Engineer: This site on indole-3-glycerol phosphate synthase from Methanobacteriaceae is mostly helical, with charged side chains lying among leucines and tyrosines. How does a nanobody satisfy the charges while covering the hydrocarbon between them?

The target is: MKFTDIIRERERLLEIRKKYQPLAELKENIKRVKLRTDFKKSLRKDEDVSIICEYKPASPSLGEISQLTVGDVVPLFEEGGASAVSVLTEESFFKSNIDNLKLACKITRLPLLRKDFIMDPYQIYEARAYGASAVLLMADIYPDLGEGIEICNYLDMDALVECKNQKEIETAVKAGAEVIGINNRDFNDFKIDLGRTEKMASYVPSNITLVSESGVQTPEDVHFLSELGVDALLVGSSIMKSSNILEKVNSLVLAGKNSKTGRSKGQR

The starting nanobody, numbered sequentially rather than by an antibody scheme, is: QVQLQESGGGLVQAGGSLRLSCAASGSISIFLLYTWYRQAPGKQREWVATMMSNGETSYASSVEGRFTLSRDNAKNTVYLQMNSLKPEDTAVYYCNLWVFLRDYWGQGTQVTVSS

In silico complex, binder last:
Amino acid sequence: MKFTDIIRERERLLEIRKKYQPLAELKENIKRVKLRTDFKKSLRKDEDVSIICEYKPASPSLGEISQLTVGDVVPLFEEGGASAVSVLTEESFFKSNIDNLKLACKITRLPLLRKDFIMDPYQIYEARAYGASAVLLMADIYPDLGEGIEICNYLDMDALVECKNQKEIETAVKAGAEVIGINNRDFNDFKIDLGRTEKMASYVPSNITLVSESGVQTPEDVHFLSELGVDALLVGSSIMKSSNILEKVNSLVLAGKNSKTGRSKGQR
Amino acid sequence: QVQLQESGGGLVQAGGSLRLSCAASGSISIFLLYTWYRQAPGKQREWVATMMSNGETSYASSVEGRFTLSRDNAKNTVYLQMNSLKPEDTAVYYCNLWVFLRDYWGQGTQVTVSS
């Protein structure tokens, strides 16, 4: 399965969504959607590294991960001490949908991240209408990061800008990113290397919130990444596969307490 | 233009049952989420259960196995069947409807479970 197949399918379904729920309808209904807790602010704590817990029922690399639903896991994420919830909304390869974002919104007051392949302003407005506090923007997928960030700001949402290398980090910073994600997974070979965060964390200015994504399985992983000056960790598969989700989430949250290593202005 | 009317609350002894109704007036789209919340005095409102438009249901762990959602499309009504009631289920129960990208709220119905 190729990354280009995912993008092509997303483009196809996006055009169907636009016809079903026109942008004008989304914009009108956003006026009635109450603002949620600030995603960026919920992640950035003085002493703790925050845990973002992700609902991910399937992935291209693993196939089916769990038959548990949003209703099954989101209460456990919150009870376990998650600072935010990430909800996959991609239908064909992650086996989720946008309704799961709204369901999470009904269940918890925690900030919600829409995790999807966002390539069009429509999807940002859609996320806001369904109760998101943030959206993922991948630096190599969203055509104009500055525009995407401005739309998020206009809608009182944060953009989590995912970067794969130093050049994408520099581009994201210039575009005004306030939350940057480093993904430890190489999407071409699906290999996970926590060293990717180690190599790239120093390129992220200390005033920008830093999220490390993929590969966190144990409290020891949390401690390792905490030493690199991350503000938050986004954890999906290891939580979704756990036989005891509450204990798993709590163990990672406890590992993040008092573990934060600050990034000084001008330091790497 | 959707208005919600909850009914079916009341006083019941522990171990008893009640059925709450949430009747909707006006037009209903095919993308409907019915949610029950409850709020005990001095506490935050908590999620109880949701029915998605495709019929899938989700329940808070505190009520799973005891509470059941059902729907009567002809009457535009969702029911919450509450069995094996406990004193800690005492609260005002609110119906919420997500229709046409909008939240609609009922005024609430009191459920009191005596020991």
């Amino acid at each position: 399965m190729k990354f280009t197949d995912i993008i092509r399918e997303r483009e196809r379904l996006l055009e169907i969504r636009k016809k079903y729920q026109p942008l004008a309808e989304l914009k009108e209904n956003i006026k009635r959607v109450k603002l949620r807790t600030d995603f960026k602010k919920s992640l950035r704590k003085d002493e703790d590294v925050s845990i973002i817990c992700e609902y991910k029922p399937a992935s291209p690399s693993l196939g089916e991960i769990s038959q548990l639903t949003v209703g099954d896991v989101v209460p456990l994420f919150e009870e376990g001490g998650a600072s935010a919830v990430s909800v996959l909304t991609e239908e064909s390869f992650f086996k989720s949908n946008i309704d799961n974002l709204k369901l999470a919104c009904k269940i918890t007051r925690l900030p919600l991240l829409r995790k999807d392949f966002i390539m069009d302003p429509y999807q940002i407005y859609e996320a806001r209408a369904y109760g998101a506090s943030a959206v993922l923007l991948m630096a190599d997928i969203y055509p104009d990061l500055g525009e995407g960030i401005e739309i998020c700001n206009y809608l009182d949402m944060d953009a989590l800008v995912e970067c794969k290398n130093q050049k994408e980090i520099e581009t994201a910073v210039k575009a005004g990113a306030e939350v940057i994600g480093i993904n430890n997974r190489d999407f071409n070979d699906f290999k996970i290397d926590l060293g990717r965060t180690e190599k790239m964390a120093s390129y992220v200015p200390s005033n920008i919130t830093l999220v490390s994504e993929s590969g966190v399985q144990t409290p020891e992983d949390v401690h390792f990444l905490s030493e690199l000056g991350v503000d938050a960790l986004l954890v999906g598969s290891s939580i979704m596969k756990s036989s005891n989700i509450l204990e798993k989430v709590n163990s990672l949250v406890l590992a993040g307490k008092n573990s934060k290593t600050g990034r000084s202005k001008g330091q790497r | 233009q959707v208005q919600l009317q909850e009914s079916g609350g009341g006083l019941v002894q522990a171990g008893g049952s009640l059925r709450l109704s949430c009747a909707a007036s006006g037009s209903i789209s095919i993308f409907l989420l019915y949610t029950w919340y409850r709020q005990a005095p001095g506490k935050q409102r908590e999620w109880v259960a949701t029915m998605m438009s495709n019929g899938e249901t989700s329940y808070a762990s505190s009520v799973e196995g005891r509470f059941t959602l059902s729907r009567d499309n002809a009457k535009n009504t969702v029911y919450l069947q509450m069995n094996s009631l406990k004193p800690e289920d005492t609260a005002v129960y609110y119906c919420n409807l997500w229709v046409f990208l909008r939240d609609y709220w009922g005024q609430g119905t009191q459920v009191t479970v005596s020991s």

Analyst: All the structures and binding effects here are computed, and none is measured. At the start, the binder's CDR3 and framework residues surround target K102, L103 and K106, while binder L101 reaches a patch around target L26 and Y130.

Engineer: Binder W98, in CDR3, rests against target K102. What does W98D do?

Analyst: Predicted binding is greatly reduced. The aspartate forms salt bridges with target K102 and K106, but binder D103 loses its bridge to K102, and binder L101 leaves target Q21 and L26. Some packing appears elsewhere, yet it apparently cannot make up for the missing ring. The start remains the working design.

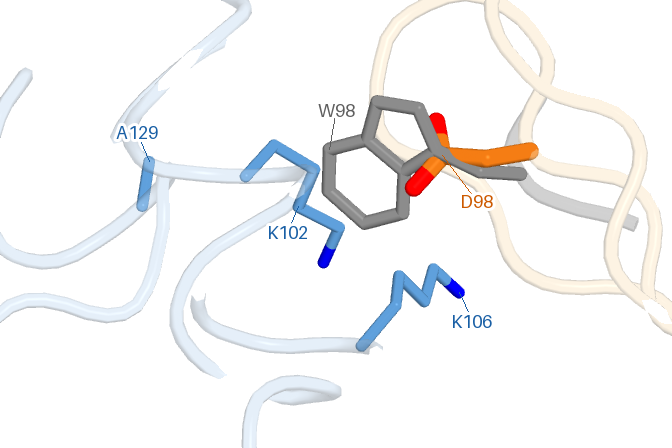
W98D beside target K102, K106 and A129, with the old side chain gray, the new one orange and target residues blue. These views use one predicted model apiece and draw its polar contacts as dashes; the discussion ignores those that don't recur across predictions.

Engineer: Binder F31, in CDR1, has no consistent partner. What about F31H?

Analyst: It gives a predicted gain. The histidine hydrogen-bonds to target D99 and lies against target Y130, while binder W47 picks up target K106. A ring with polar nitrogens probably suits this spot better than a purely hydrocarbon one. F31H enters the working design.

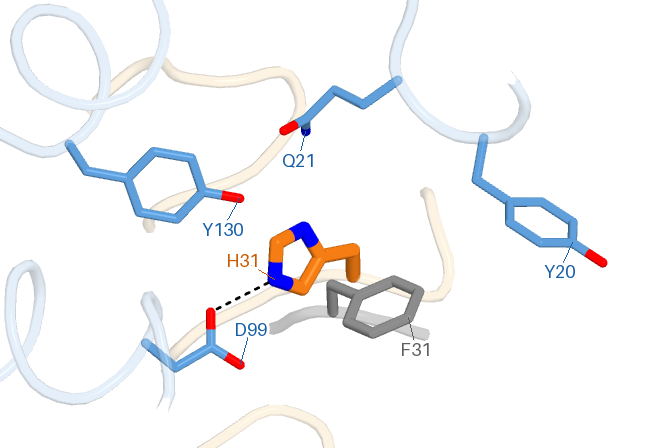
F31H with target Y20, Q21, D99 and Y130.

Engineer: Nearby, binder L33 leans on target K102. How does L33D fare?

Analyst: It is a much poorer predicted binder, with no reliable placement on the target, so there are no new contacts to interpret. Perhaps the leucine covers the lysine's hydrocarbon stem, which a short carboxylate cannot do.

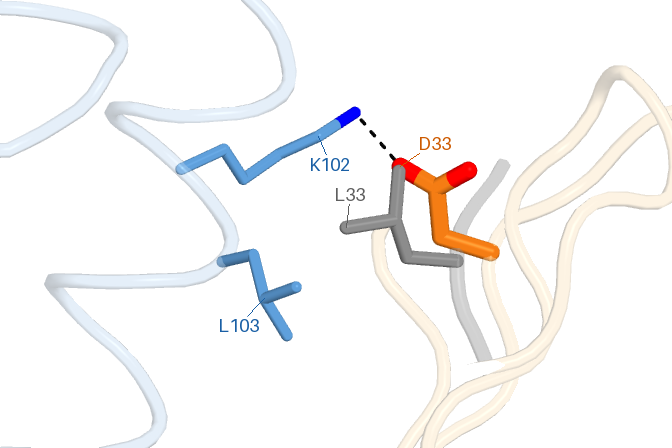
L33D with target K102 and L103.

Engineer: Binder L101, in CDR3, touches target E25, L26, N29 and Y130. What happens with L101R?

Analyst: The predicted loss is large, and the binding geometry becomes uncertain. Although arginine could in principle pair with E25, its length and charge may fit badly in the space that leucine fills.

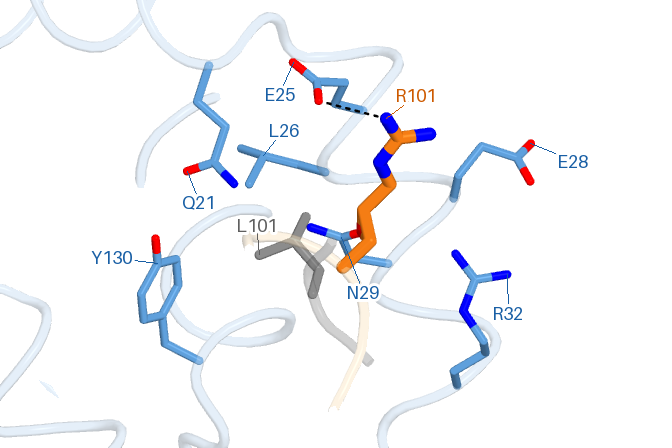
L101R with target Q21, E25, L26, E28, N29, R32 and Y130.

Engineer: With F31H present, binder W98 contacts target K102 and Y130. What does W98D do in this setting?

Analyst: Predicted binding is sharply reduced. The salt bridges to target K102 and K106 form again, but position 98 no longer touches Y130. Binder L101 also trades target E25 and L26 for A129, suggesting that the tryptophan helps position the loop.

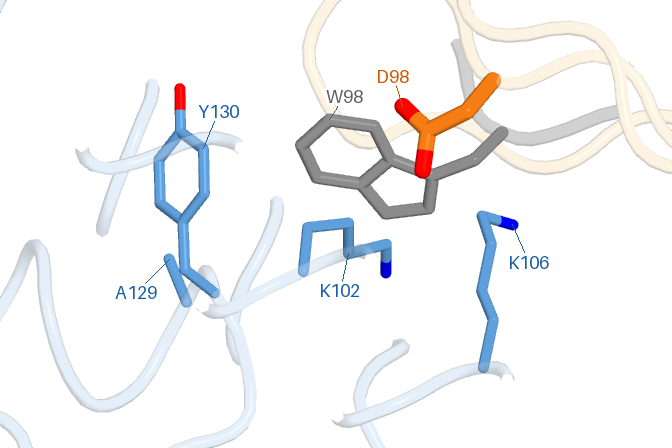
W98D with target K102, K106, A129 and Y130.

Engineer: Binder F100, in CDR3, only grazes target N29. And F100H?

Analyst: Predicted binding is improved. The histidine still just grazes N29, but binder H31 now hydrogen-bonds to target Y20 and nestles against it. The benefit may be indirect, since the contacts at position 100 do not explain it. The working design now carries F31H/F100H.

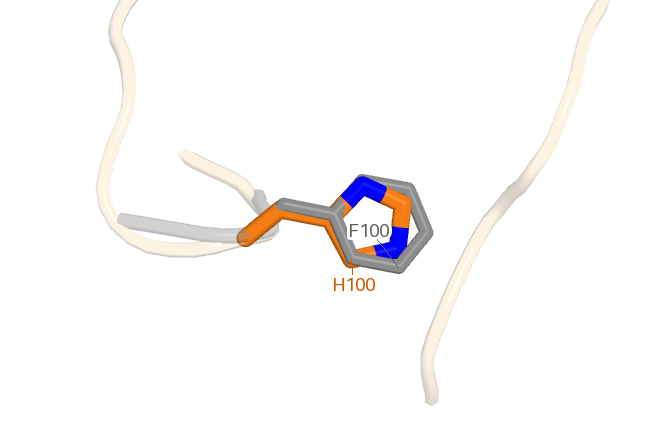
F100H, with no target residue near enough to be drawn.

Engineer: In CDR2, binder M52 lies across target D99 and L103. What follows from M52S?

Analyst: A large predicted loss. The nanobody adopts a different pose, in which the serine merely brushes target L23. Methionine's long nonpolar chain probably helps hold the original orientation.

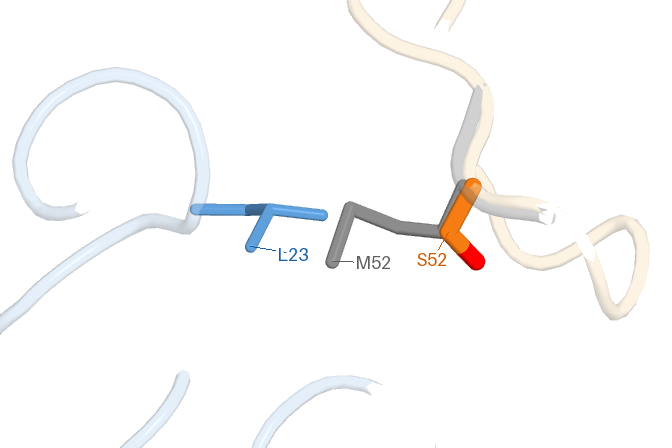
M52S near target L23, with the old binder laid onto the new pose.

Engineer: Binder D103, in CDR3, forms a salt bridge with target K106. What does lengthening it with D103E do?

Analyst: That variant is a far poorer predicted binder. Glutamate bridges to both target K102 and K106, and binder L33 gains contact with K106, but binder H31 loses its hydrogen bond to target Y20. The extra reach may shift the interface, though these changes do not clearly account for so large an effect.

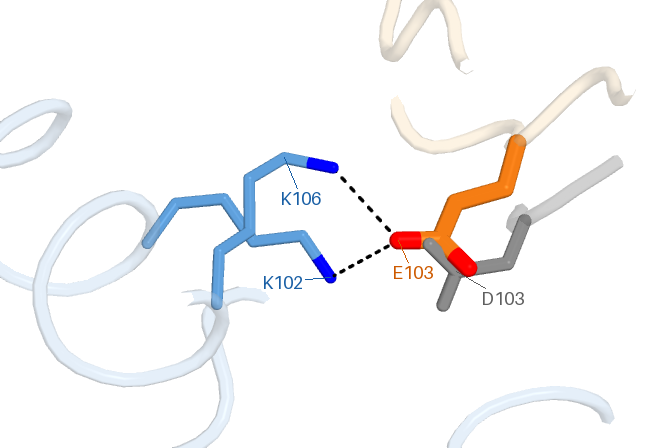
D103E with target K102 and K106.

Engineer: Binder L101 now sits among target Q21, E25, L26, N29 and Y130. How about L101H?

Analyst: Predicted binding is strongly reduced. Histidine hydrogen-bonds to target Q21 and N29 and touches L26, A129 and Y130, but leaves E25. Polar groups must give up water to make such bonds, and here they probably repay less than leucine's nonpolar fit.

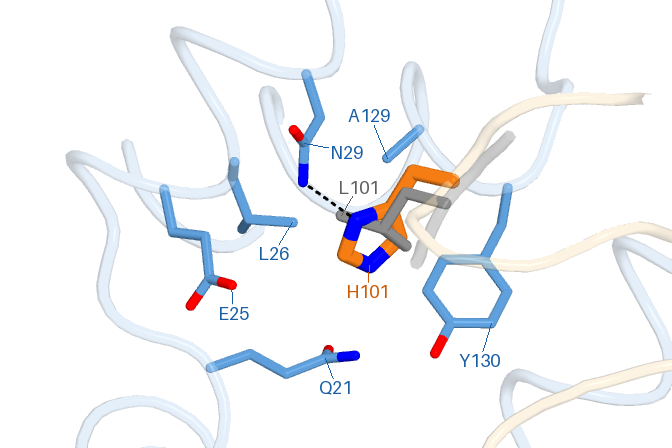
L101H with target Q21, E25, L26, N29, A129 and Y130.

Engineer: In the F31H/F100H working design, binder W98 covers target K102, K106 and Y130. What is the result of W98D here?

Analyst: Once more, a large predicted loss. Aspartate pairs with both lysines, but binder L33 loses target K102, and binder L101 exchanges target Q21 and E25 for K102 and A129. In each background, removing the ring disturbs L101, which supports a role in organizing the neighboring packing.

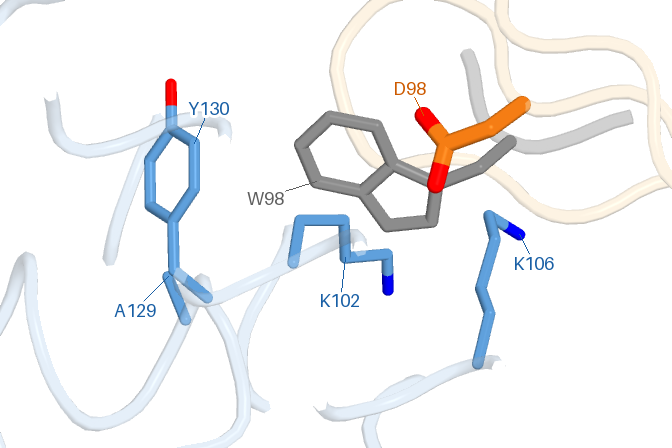
W98D alongside target K102, K106, A129 and Y130.

Engineer: Binder H100 has only a glancing contact with target N29. What does H100N change?

Analyst: Predicted binding is essentially unchanged, and the working design keeps histidine. Asparagine skims N29 just as lightly, and binder E64 is no longer near the like-charged target D72, with no evident benefit. Position 100 seems to suit a polar residue without needing a ring.

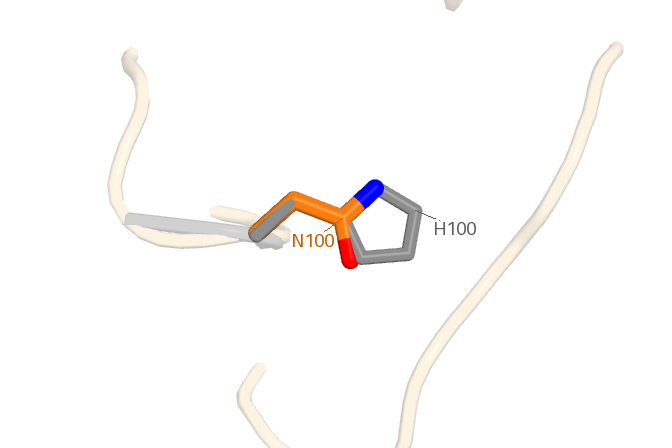
H100N, with no target residue close enough to appear.

Engineer: Binder S58, in CDR2, scarcely reaches target T69, G71 and L103. What about S58H?

Analyst: This is a better predicted binder. Histidine settles against those same residues and hydrogen-bonds to T69, probably filling a gap that serine is too short to span. S58H joins the working design.

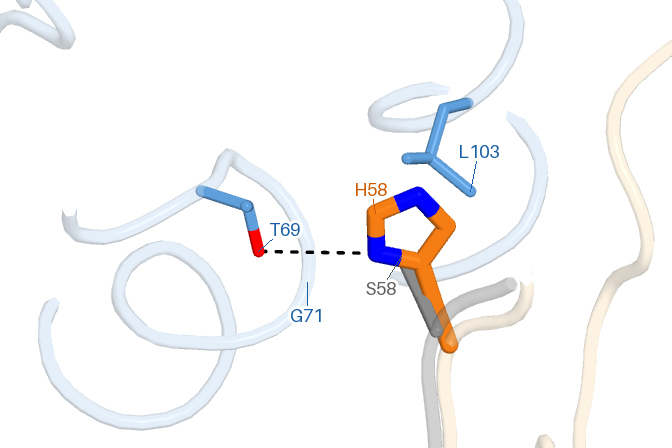
S58H with target T69, G71 and L103.

Engineer: Binder D103 still pairs with target K106. What does D103L do?

Analyst: Predicted binding is greatly reduced, and no dependable pose emerges. Leucine cannot form the salt bridge, which is a plausible cause. Since glutamate also fares badly, both charge and length seem to matter.

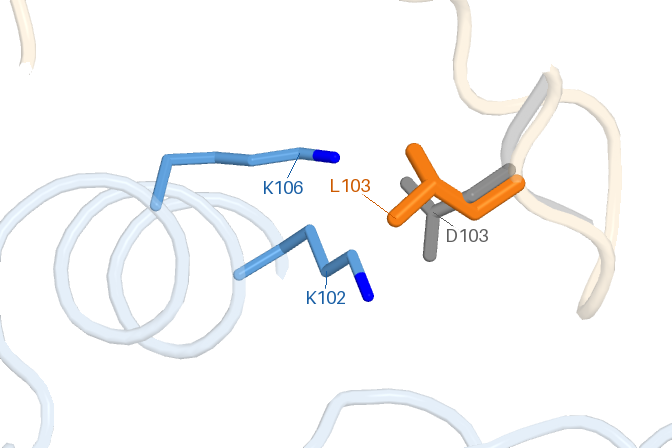
D103L with target K102 and K106, the variant laid onto the earlier design's pose.

Engineer: Binder L101 remains against target Q21, E25, L26, N29 and Y130. How does the isomeric mutation L101I fare?

Analyst: It brings a predicted loss, though a milder one than arginine or histidine. Isoleucine keeps target Q21, L26 and N29 and adds A129, but loses E25 and Y130. Binder D103 gains a bridge to target K102. Branching nearer the backbone probably fits this patch less well, so leucine stays.

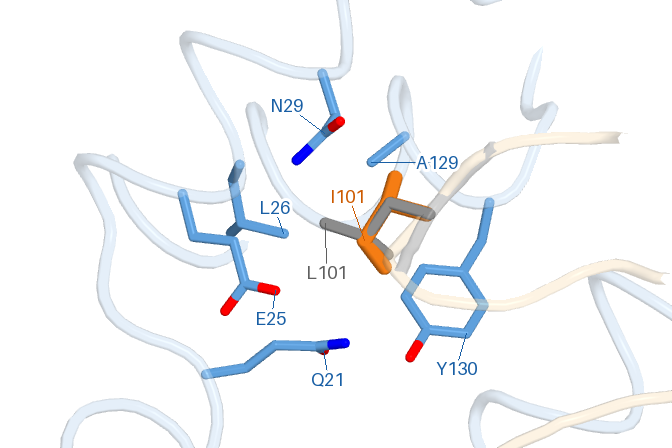
L101I with target Q21, E25, L26, N29, A129 and Y130.

Engineer: Which design comes out best overall?

Analyst: The one carrying F31H/S58H/F100H. It is a far better predicted binder than the start, and its interface is modelled with confidence.

Its sequence is: QVQLQESGGGLVQAGGSLRLSCAASGSISIHLLYTWYRQAPGKQREWVATMMSNGETHYASSVEGRFTLSRDNAKNTVYLQMNSLKPEDTAVYYCNLWVHLRDYWGQGTQVTVSS

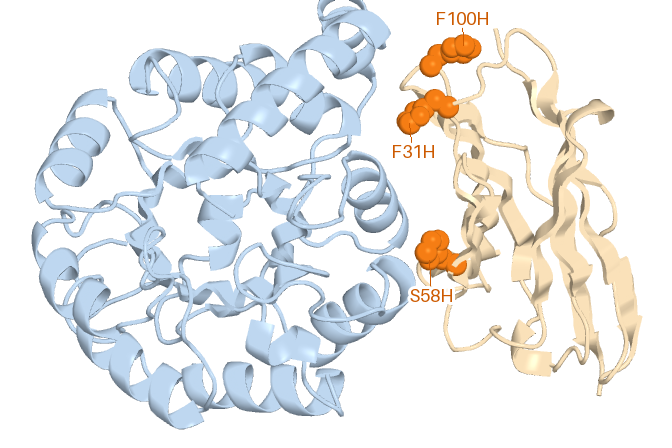
The whole final complex, with the target pale blue, the binder pale orange and the F31H/S58H/F100H side chains as orange spheres.

Engineer: So what does this target want from a binder?

Analyst: The predictions favor a closely fitted nonpolar core: binder W98 and L33 against target K102, binder M52 over target D99 and L103, and binder L101 at target L26 and Y130. Beside that core, they favor a short acid at binder position 103, paired with target K106.

The predicted gains come from positions that start with little contact. Histidine at binder 31 hydrogen-bonds to target Y20 and D99, histidine at binder 58 reaches target T69, and binder 100 accepts either histidine or asparagine.

The predictions argue against replacing core packing with charges just because an opposite charge is nearby, shrinking binder M52 to serine, or assuming that a similar side chain can stand in for binder L101 or D103. They favor adding hydrogen bonds where the existing packing can stay intact.